Editing an antibody Fv against a DUF218 domain-containing protein

Target, a DUF218 domain-containing protein: MIAILCAHVKKDETGRWVSTGWEDSDFDHGMPGGKMRNIAVSHLAKKDPNEAVFVPGGRGHDIVGDTSDRPDLSDIVKSELVELGVPAGKIITEHRSNTTFEQLQVLSDYLQKNKKHDATIVTSDFHRERVRAMIDYFPQLESLRREAIKLLAAENILVESDRNRWEPLIAAFYANPKMTEIISREKKSIPQIQSGEYKI

Starting Fv: VH: EVQLQQSGPELVKPGASVKISCKASGYTSTNFPINWMKQSPEKSLEWIGEINMGTGKTTDNQKFKAKATLTVDKSSSTAYMQLKSLTSEDSAVYYCARLQEGYWGQGTSVTVSS VL: DIVLTQSPASLAVSLGQRATISCRASESLILRRYNVVQWYQQKPGQPPKVLIYAASFLESGVPARFSGSGSGTDFSLNIHPVEEDDIAMYFCQQSFQLSLTFGGGTKLEIK

Computed backbone of the complex, before any changes:
């Protein structure tokens, strides 16, 4: 099974809700990197045509603007994956999770209920340490500690597919001054998770 | 195409205030940061802070917090920087920029002279 | 604040020769695996223009005679061959930590 951890979304110039792109200079919409995750997952889905794609996410957290018309994160990401050539019938959506922890928990529950033993979880490279800490620390996520559960960076998948195209774009993304703030918040969360003080 | 157009040169007396404008054009979205820099004649660039055009949220360099106030007018897509209690040390060229995309305004010269 | 120390402050180079400008950071600038250092060129009367991002990546439209290298705390901008159009100030800038900081600048002149 392929699973994506959904990032925040934004309203584009036409009023459509979309994942954040690497060209966006505005990271005030919270967790960035959604478009790269989607493209990376589409590459994995092409390689493994029999693998289902698990897409969790309810309303999530938006920072800017009126969000009363926003679809669930999973519906937005599903639409984008279909546009990238992932068959709609392979995509499993979940509609209640609103945080990274909740996305991981619903994946864990889905794998257990359906007696699945393996998954590839895709997120952004800057996010992996916090996700790893959650999996290693929280008892609710113990089933995700198996060797057959892989945690991959979208950036690595993209560079493996086309280094000349992706490495410059990824380097520019991480050179954005806002990434400093995001990575600082990610780093601060790790001791909180390990101490049991983290707010789920 | 994104353009950043700054207001013209300012010649001011010590103790006065000045308000520099930076008008963004070529986009319909306002959810982007504008950064402000100071360049004195014989010094490097100094980062003053940034402001999000859509939210008005600022991140300030502590060194400039008492000197500079960043604001926006969303309806005109214009960012402003007010410099107060001007001294000769405030004489510089001031830039607005979208640093990630590499778009810089043309600069605004401020000269503080008695 | 992260201090960026450029050297030399001024550099005179003959046309066709190599110019090398150094930038040293007071702490490592590696963010995940990218050295988040930019190089800017500023010609007289103009705003700065980015040449290099993330230490070694060439900005679109910048000639290949510009190159960046280095890792951690030590970075270099290389110009080879130097052309008359390269007369400018050059700055390094870090985006590893807020507040953003710039190097003191290097003035490039042609002999």
């Amino acid at each position: 099974m392929i699973a994506i951890l959904c990032a925040h979304v934004k309203k584009d110039e036409t009023g459509r809700w979309v994942s954040t792109g690497w060209e966006d200079s505005d990271f005030d919409h919270g967790m960035p990197g959604g478009k790269m995750r989607n493209i990376a997952v589409s590459h994995l889905a092409k390689k493994d045509p029999n693998e289902a794609v698990f897409v969790p996410g309810g309303r999530g957290h938006d920072i800017v603007g009126d969000t009363s018309d926003r679809p669930d994160l999973s519906d937005i990401v599903k639409s984008e994956l279909v546009e990238l050539g992932v068959p709609a019938g392979k995509i499993i959506t979940e509609h209640r999770s609103n945080t990274t922890f909740e996305q991981l928990q619903v994946l864990s529950d889905y794998l257990q209920k359906n007696k699945k033993h393996d998954a590839t979880i895709v997120t952004s490279d800057f996010h992996r340490e916090r996700v790893r800490a959650m999996i290693d620390y929280f008892p609710q996520l113990e089933s995700l500690r198996r060797e057959a559960i892989k945690l991959l960076a979208a950036e690595n998948i993209l560079v493996e597919s086309d280094r000349n195209r992706w490495e410059p774009l990824i380097a520019a993304f991480y050179a954005n001054p806002k990434m400093t703030e995001i990575i600082s918040r990610e780093k601060k969360s790790i001791p909180q998770i390990q101490s049991g003080e983290y707010k789920i | 195409e994104v353009q950043l157009q700054q207001s013209g040169p300012e010649l001011v007396k010590p103790g006065a205030s000045v308000k520099i404008s930076c008008k963004a054009s070529g986009y319909t979205s306002t959810n982007f940061p504008i950064n402000w820099m100071k360049q004195s004649p014989e010094k490097s660039l100094e980062w003053i802070g940034e402001i999000n055009m859509g939210t008005g949220k600022t991140t300030d360099n502590q060194k400039f917090k008492a000197k500079a106030t960043l604001t926006v007018d969303k309806s005109s897509s214009t960012a402003y920087m007010q410099l107060k209690s001007l001294t000769s040390e405030d004489s510089a060229v001031y830039y607005c920029a979208r640093l990630q995309e590499g778009y810089w305004g043309q600069g605004t010269s401020v000269t503080v002279s008695s | 604040d992260i201090v960026l120390t450029q050297s030399p402050a001024s550099l005179a180079v003959s046309l066709g020769q190599r110019a090398t400008i150094s930038c040293r950071a007071s702490e490592s600038l590696i963010l995940r695996r990218y050295n988040v250092v930019q190089w800017y060129q500023q010609k007289p009367g103009q705003p700065p223009k980015v040449l290099i991002y993330a230490a070694s990546f060439l900005e679109s439209g910048v000639p290949a005679r510009f190159s960046g290298s280095g890792s951690g705390t030590d970075f270099s901008l290389n110009i080879h061959p130097v052309e008359e159009d390269d007369i400018a100030m050059y700055f390094c800038q870090q985006s590893f930590q807020l507040s953003l900081t710039f190097g003191g600048g290097t003035k490039l002149e042609i002999k």

The site was mostly helical. VH faced an acidic stretch of the target from Trp22 to Asp28, along with Lys178. VL covered a largely nonpolar surface from Pro168 to Ile183, beside Asp125 and Phe126. Binder residues are marked VH or VL, unmarked residues are the target's, and numbering is sequential along each chain. All structures and outcomes were computed, not measured in an assay.

Round 1 tried VH N31K and P33H with VL F57H and Q97K. Per the model, they probably lowered affinity. VH Lys31 reached the Lys11 backbone, and VH His33 traded proline's contact with Ser25 for hydrogen bonds to Asp24, Asp28 and Lys178. VL His57, however, lost the phenylalanine's packing against Glu167 and Pro168, which may have outweighed those gains. VL Lys97 stayed peripheral.

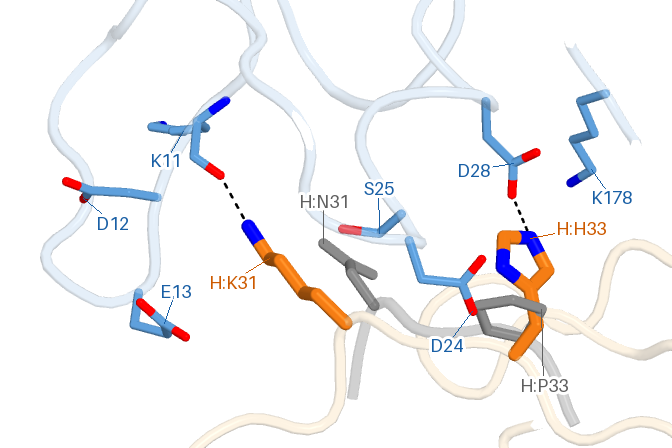
VH N31K and P33H near Lys11, Asp24 and Lys178, with the old binder laid onto the new pose (old side chains gray, new orange, target blue). Each close-up shows one of several predicted models, with close polar atoms joined by dashes; the text counts only contacts that most of the models share.

Round 2 made VH N31S and P33D, and recognition was predicted to continue about unaltered. VH Ser31 gave up contact with Asp26. VH Asp33 formed a salt bridge to Lys178 but sat near the like-charged Asp28, while VH Glu50 lost its own bridge to that lysine. One charge pair had apparently replaced another.

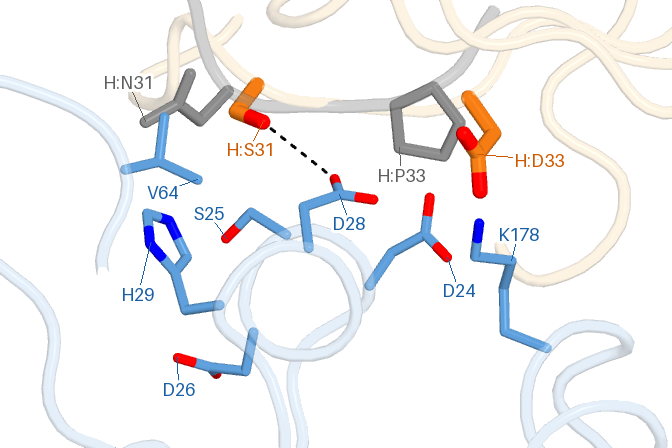
VH N31S and P33D near Asp26, Asp28 and Lys178.

In round 3 the binder was changed by VH N52K and VL R32A, F57L and F96D. What followed for predicted binding was severe impairment. VH Asn52 had hydrogen-bonded to Asp28, and VL Arg32 had formed salt bridges to Asp125 and Glu129 while lying against Phe126 and Tyr174. Alanine was probably too short to cover that patch, but the variant could not be placed reliably.

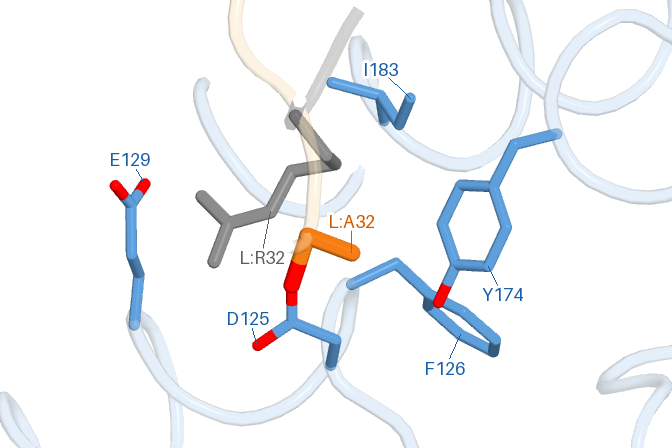
VL R32A near Asp125, Phe126, Glu129 and Tyr174.

Round 4 brought VH F32Y and VL R32M, which seemed to leave predicted affinity higher. VL Met32 gave up arginine's salt bridges, kept its packing against Asp125, Phe126 and Tyr174, and added Ile183. A flexible nonpolar chain plausibly suited this patch, and it removed a positive charge near Arg128. VH Tyr32 only grazed the target, though its share could not be separated. This design became the current lead.

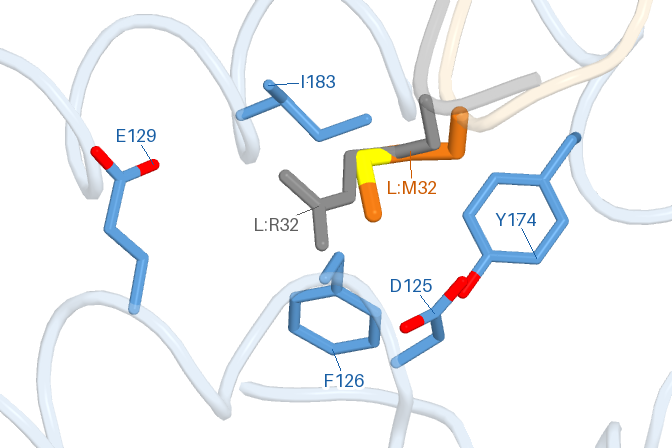
VL R32M near Asp125, Phe126, Tyr174 and Ile183.

Round 5 concerned VH N52L and VL Y34E. They hurt modelled binding badly, leaving no dependable pose. Leucine could not supply the hydrogen bonds from VH Asn52 to Asp26 and Asp28. Glutamate put a charge where VL Tyr34 had covered Ile170, Ala171 and Tyr174. Either mismatch could have been responsible.

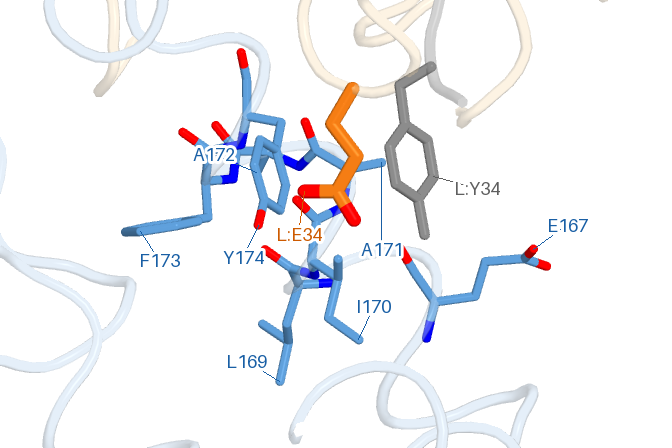
VL Y34E near Ile170, Ala171 and Tyr174, laid onto the earlier pose.

Round 6 combined VH Y32A and N52T with VL Y34Q and L100E. Per the model, they probably lowered affinity greatly. No trustworthy complex emerged. Polar side chains had replaced both the VL Tyr34 ring and VL Leu100, which had rested on Pro177, so lost nonpolar packing was a plausible cause.

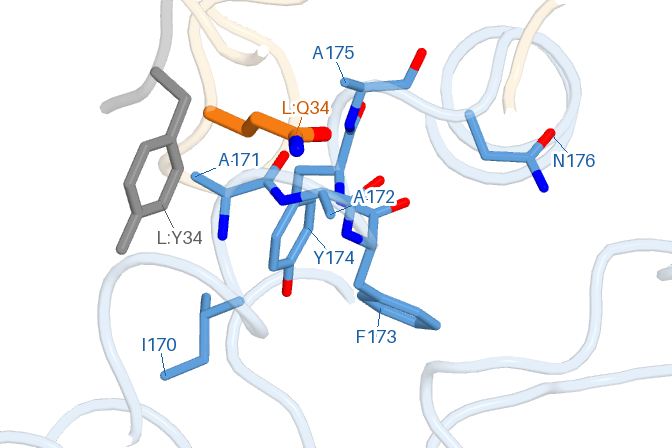
VL Y34Q near Ile170, Ala171 and Tyr174, laid onto the earlier pose.

With VL L31Y and S95W in round 7, recognition was predicted to deteriorate sharply. VL Leu31 had fitted against Met179, Thr180 and Ile183, and VL Ser95 had hydrogen-bonded to the Ala175 backbone. Two large rings may have crowded this stretch, although the pose was too uncertain to tell.

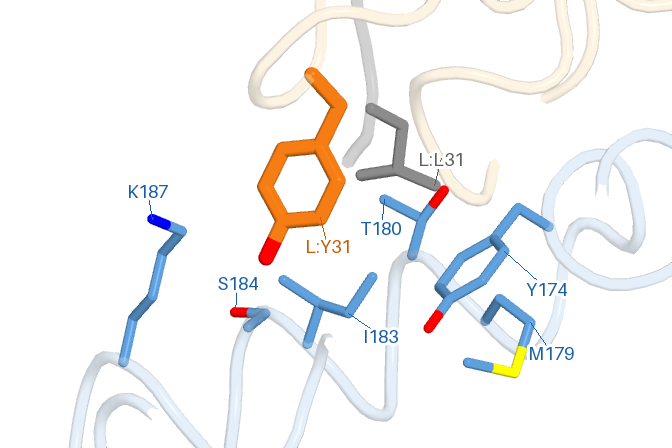
VL L31Y near Met179, Thr180 and Ile183, laid onto the earlier pose.

Round 8 changed the binder by VH N52P and VL Y34S, S95Y and L98V. A large computed impairment followed, without a settled pose. Proline lacked the hydrogen-bonding amide of VH Asn52, and serine could hardly span the surface under VL Tyr34. No single edit could be blamed.

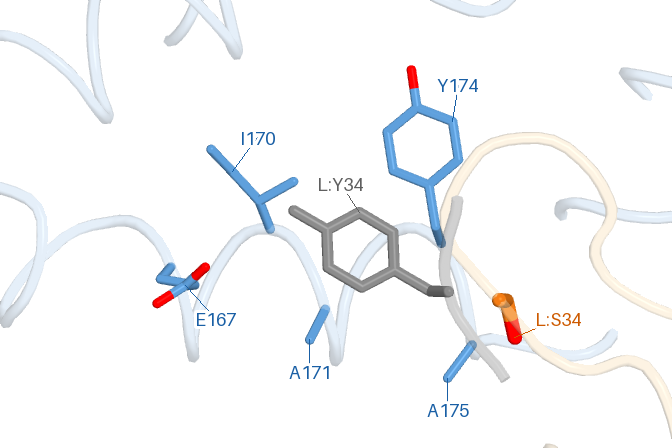
VL Y34S near Ile170, Ala171 and Tyr174.

In round 9, VH Y32L and VL Y53V seemed to leave predicted affinity about where it was. VH Leu32 settled against Ser25, which the tyrosine had only brushed. In the framework, VL Val53 kept Ala172 but lost Ala171 and Pro168, including a hydrogen bond to the latter's backbone. That bond appeared dispensable, or its loss was offset. Neither edit was kept.

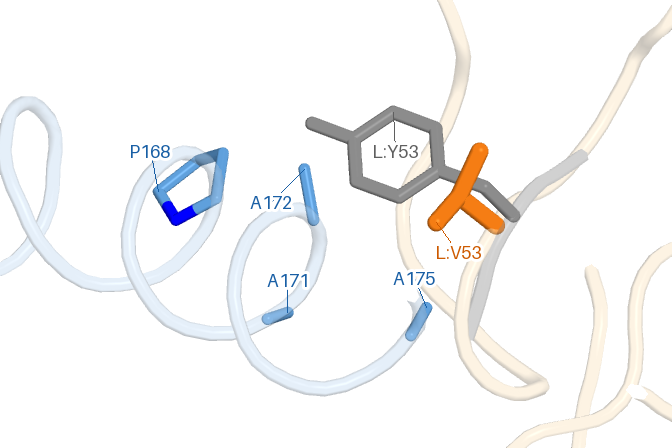
VL Y53V near Pro168, Ala171 and Ala172.

Round 10 turned to VH E101H and VL M32Y, V36D and Y53V. They hurt predicted binding severely, and the Fv found no reliable placement. VH Glu101 had hydrogen-bonded to Ser25, and VL Val36 had sat against Ala175. Burying aspartate beside that alanine could have been costly, as could replacing the pliable VL Met32 with a ring.

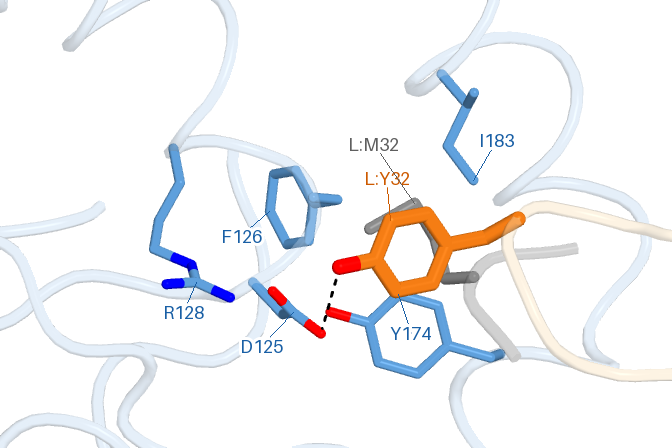
VL M32Y near Asp125, Phe126, Tyr174 and Ile183.

Round 11 paired VL L31W with S95Y. Per the model, affinity probably fell a long way. As in round 7, aromatics replaced the leucine facing Ile183 and the serine beside Pro177, and no credible pose resulted. Crowding was again a possible reason.

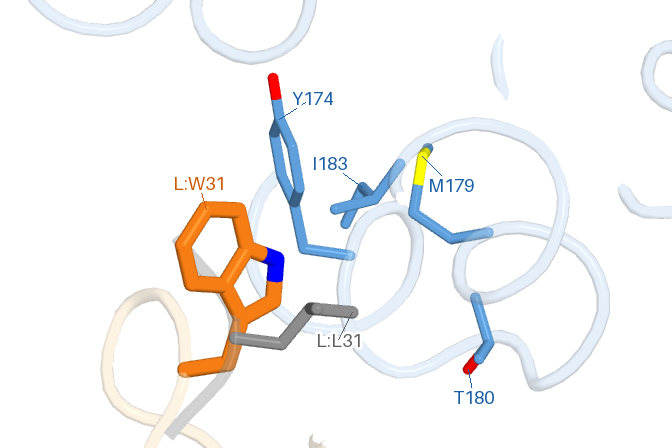
VL L31W near Met179, Thr180 and Ile183.

Once VH P33D and VL L98Y were made in round 12, recognition was predicted to improve. VH Asp33 exchanged packing against Ser25 and Asp26 for a salt bridge to Lys178, and its backbone hydrogen-bonded to Asp24 despite their like charges. VL Tyr98 lay against Pro177, which leucine had scarcely reached. Since VH P33D had brought no net gain in round 2, the tyrosine may have mattered, but the backgrounds differed. Both edits entered the current lead.

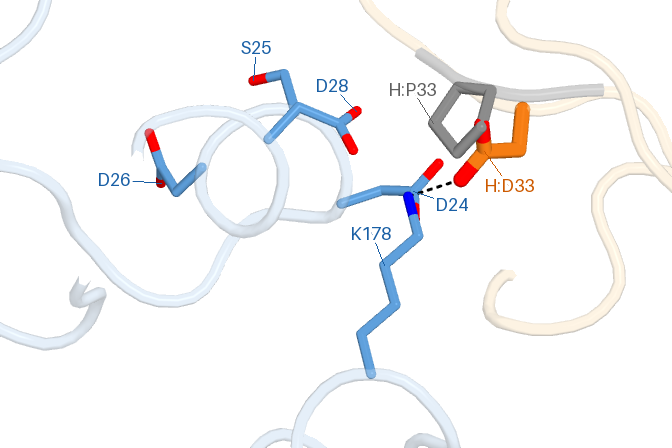
VH P33D near Asp24, Ser25 and Lys178.

In round 13 the binder was changed by VH S29G and VL M32F, Y34F and Y98Q. Predicted binding was heavily impaired. VL Phe32 lost methionine's contact with Phe126, and VL Gln98 left Pro177 for Glu181. Those losses seemed the likelier causes, since VL Phe34 kept the tyrosine's partners and VH Ser29 had been marginal.

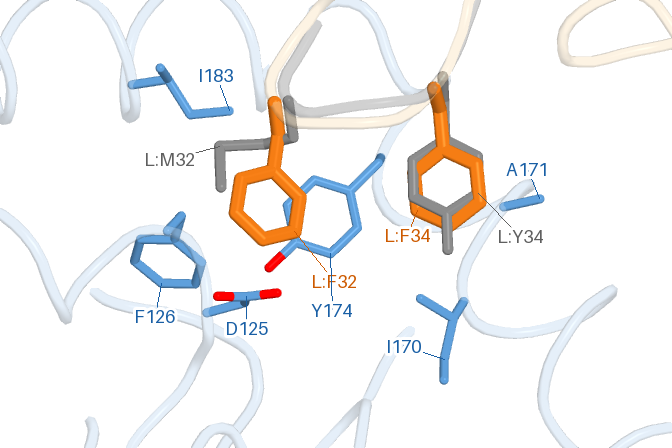
VL M32F and Y34F near Phe126, Ile170, Tyr174 and Ile183.

Round 14 introduced VL L31I and Y34K, which appeared to leave modelled affinity lower. VL Ile31 no longer reached Met179, and VL Lys34 held Ala171 and Tyr174 but lost Ile170. Both seemed to cover less of the nonpolar surface.

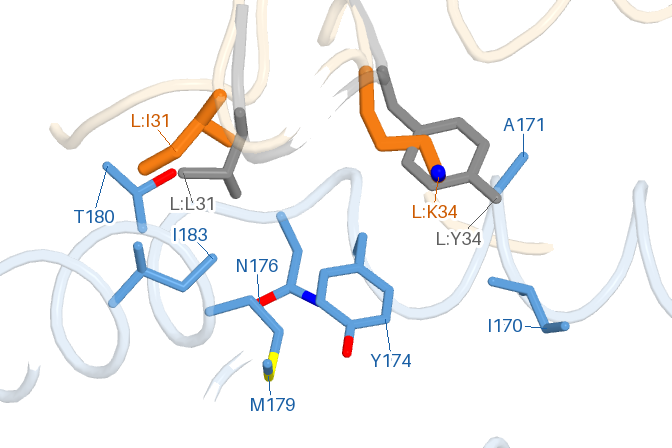
VL L31I and Y34K near Ile170, Tyr174, Met179 and Ile183.

Round 15 concerned VL R33M and A54L. They hurt predicted binding greatly. VL Met33 lost the salt bridge that arginine made to Asp125 in the current lead. VL Leu54 pressed against Ala171, Tyr174 and Ala175, where alanine had made little contact, but VL Leu31, Met32 and Tyr34 each lost a partner. The added bulk may have displaced their loop.

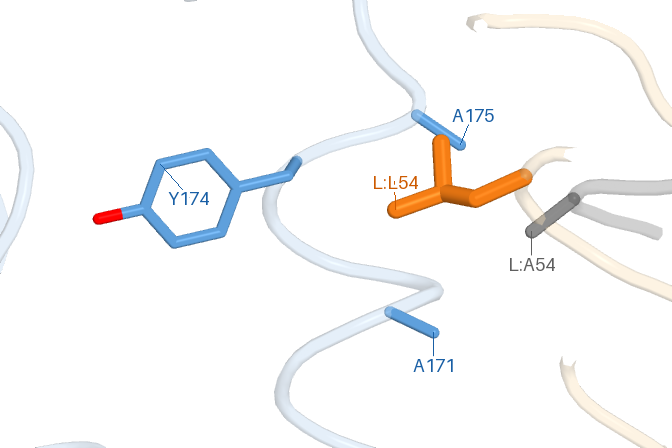
VL A54L near Ala171, Tyr174 and Ala175.

Round 16 combined VH E101R with VL Y53F, F57I and S95Y. Per the model, they probably boosted affinity. VL Phe53 traded the hydrogen bond to Pro168 for broader packing across Pro168, Ala171 and Ala172. VL Tyr95 lay against Asn176 and Pro177, which serine by then only skimmed, so tyrosine could fit here despite rounds 8 and 11. VL Ile57 loosened its contacts, and VH Arg101 made no lasting ones. Elsewhere, VH Asn31 and Tyr32 gained hydrogen bonds along Glu23 to Ser25. Credit could not be divided, and all four edits entered the current lead.

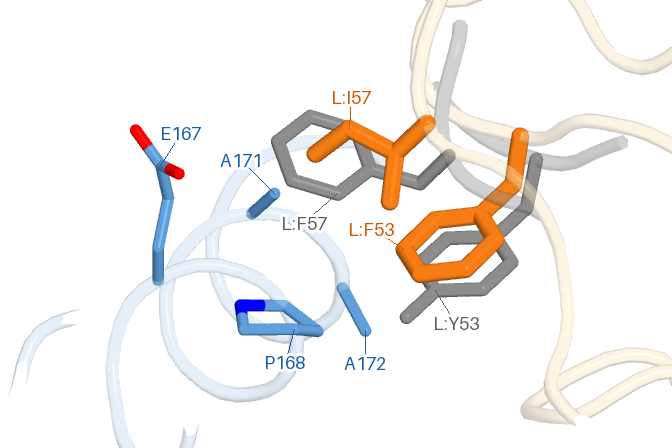
VL Y53F and F57I near Glu167, Pro168, Ala171 and Ala172.

With VL F53L, A54R, I57V and L100F in round 17, recognition was predicted to deteriorate steeply. The pose was unresolved. Arginine may have been too large and charged for the space by Ala171 and Ala175, while the VL Phe53 ring was lost and bulk was added beside Pro177.

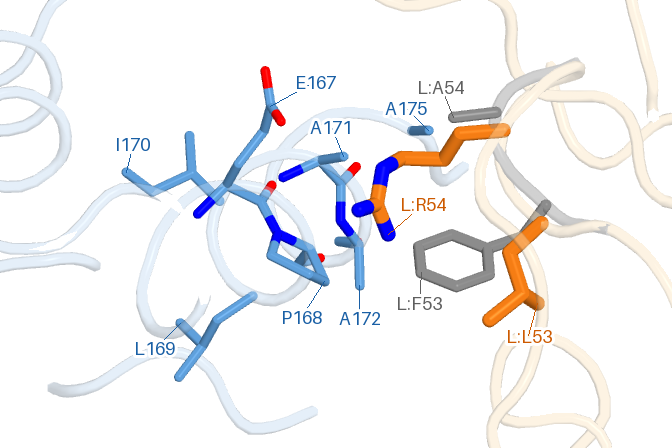
VL A54R and F53L near Pro168, Ala171 and Ala175, laid onto the earlier pose.

The best design came from round 16 and was predicted to bind far better than the start. It carried VH F32Y, P33D and E101R with VL R32M, Y53F, F57I, S95Y and L98Y.

Final Fv: VH: EVQLQQSGPELVKPGASVKISCKASGYTSTNYDINWMKQSPEKSLEWIGEINMGTGKTTDNQKFKAKATLTVDKSSSTAYMQLKSLTSEDSAVYYCARLQRGYWGQGTSVTVSS VL: DIVLTQSPASLAVSLGQRATISCRASESLILMRYNVVQWYQQKPGQPPKVLIFAASILESGVPARFSGSGSGTDFSLNIHPVEEDDIAMYFCQQYFQYSLTFGGGTKLEIK

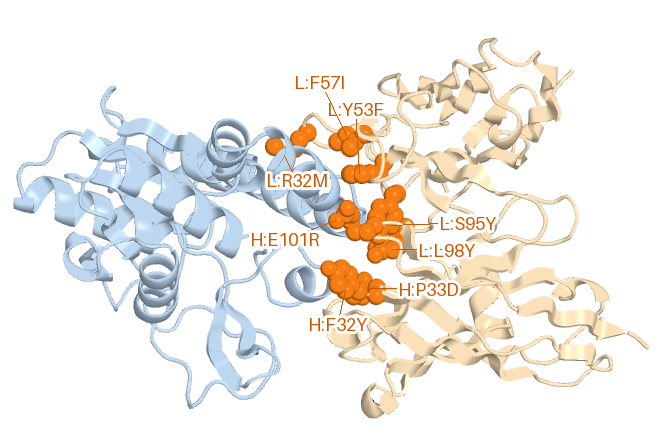
The whole final complex, target pale blue and binder pale orange, with side chains changed from the start as orange spheres.

Overall, the predictions favored fitted nonpolar packing from VL: leucine at VL 31 against Met179 and Ile183, methionine at VL 32 against Phe126 and Tyr174, tyrosine at VL 34 and phenylalanine at VL 53 over Ala171, and tyrosines at VL 95 and 98 joining VL Leu100 around Pro177. At the polar patches they favored VH Asp33 for Lys178, VL Arg33 for Asp125, and hydrogen bonds from VH Asn31, Tyr32 and Asn52 to the acidic stretch. They disfavored designs with rings at VL 31 or 32, bulk at VL 54, charge at VL 34, 36 or 100, or any replacement tried for VH Asn52. Because edits always came in groups, each of these preferences remained an inference.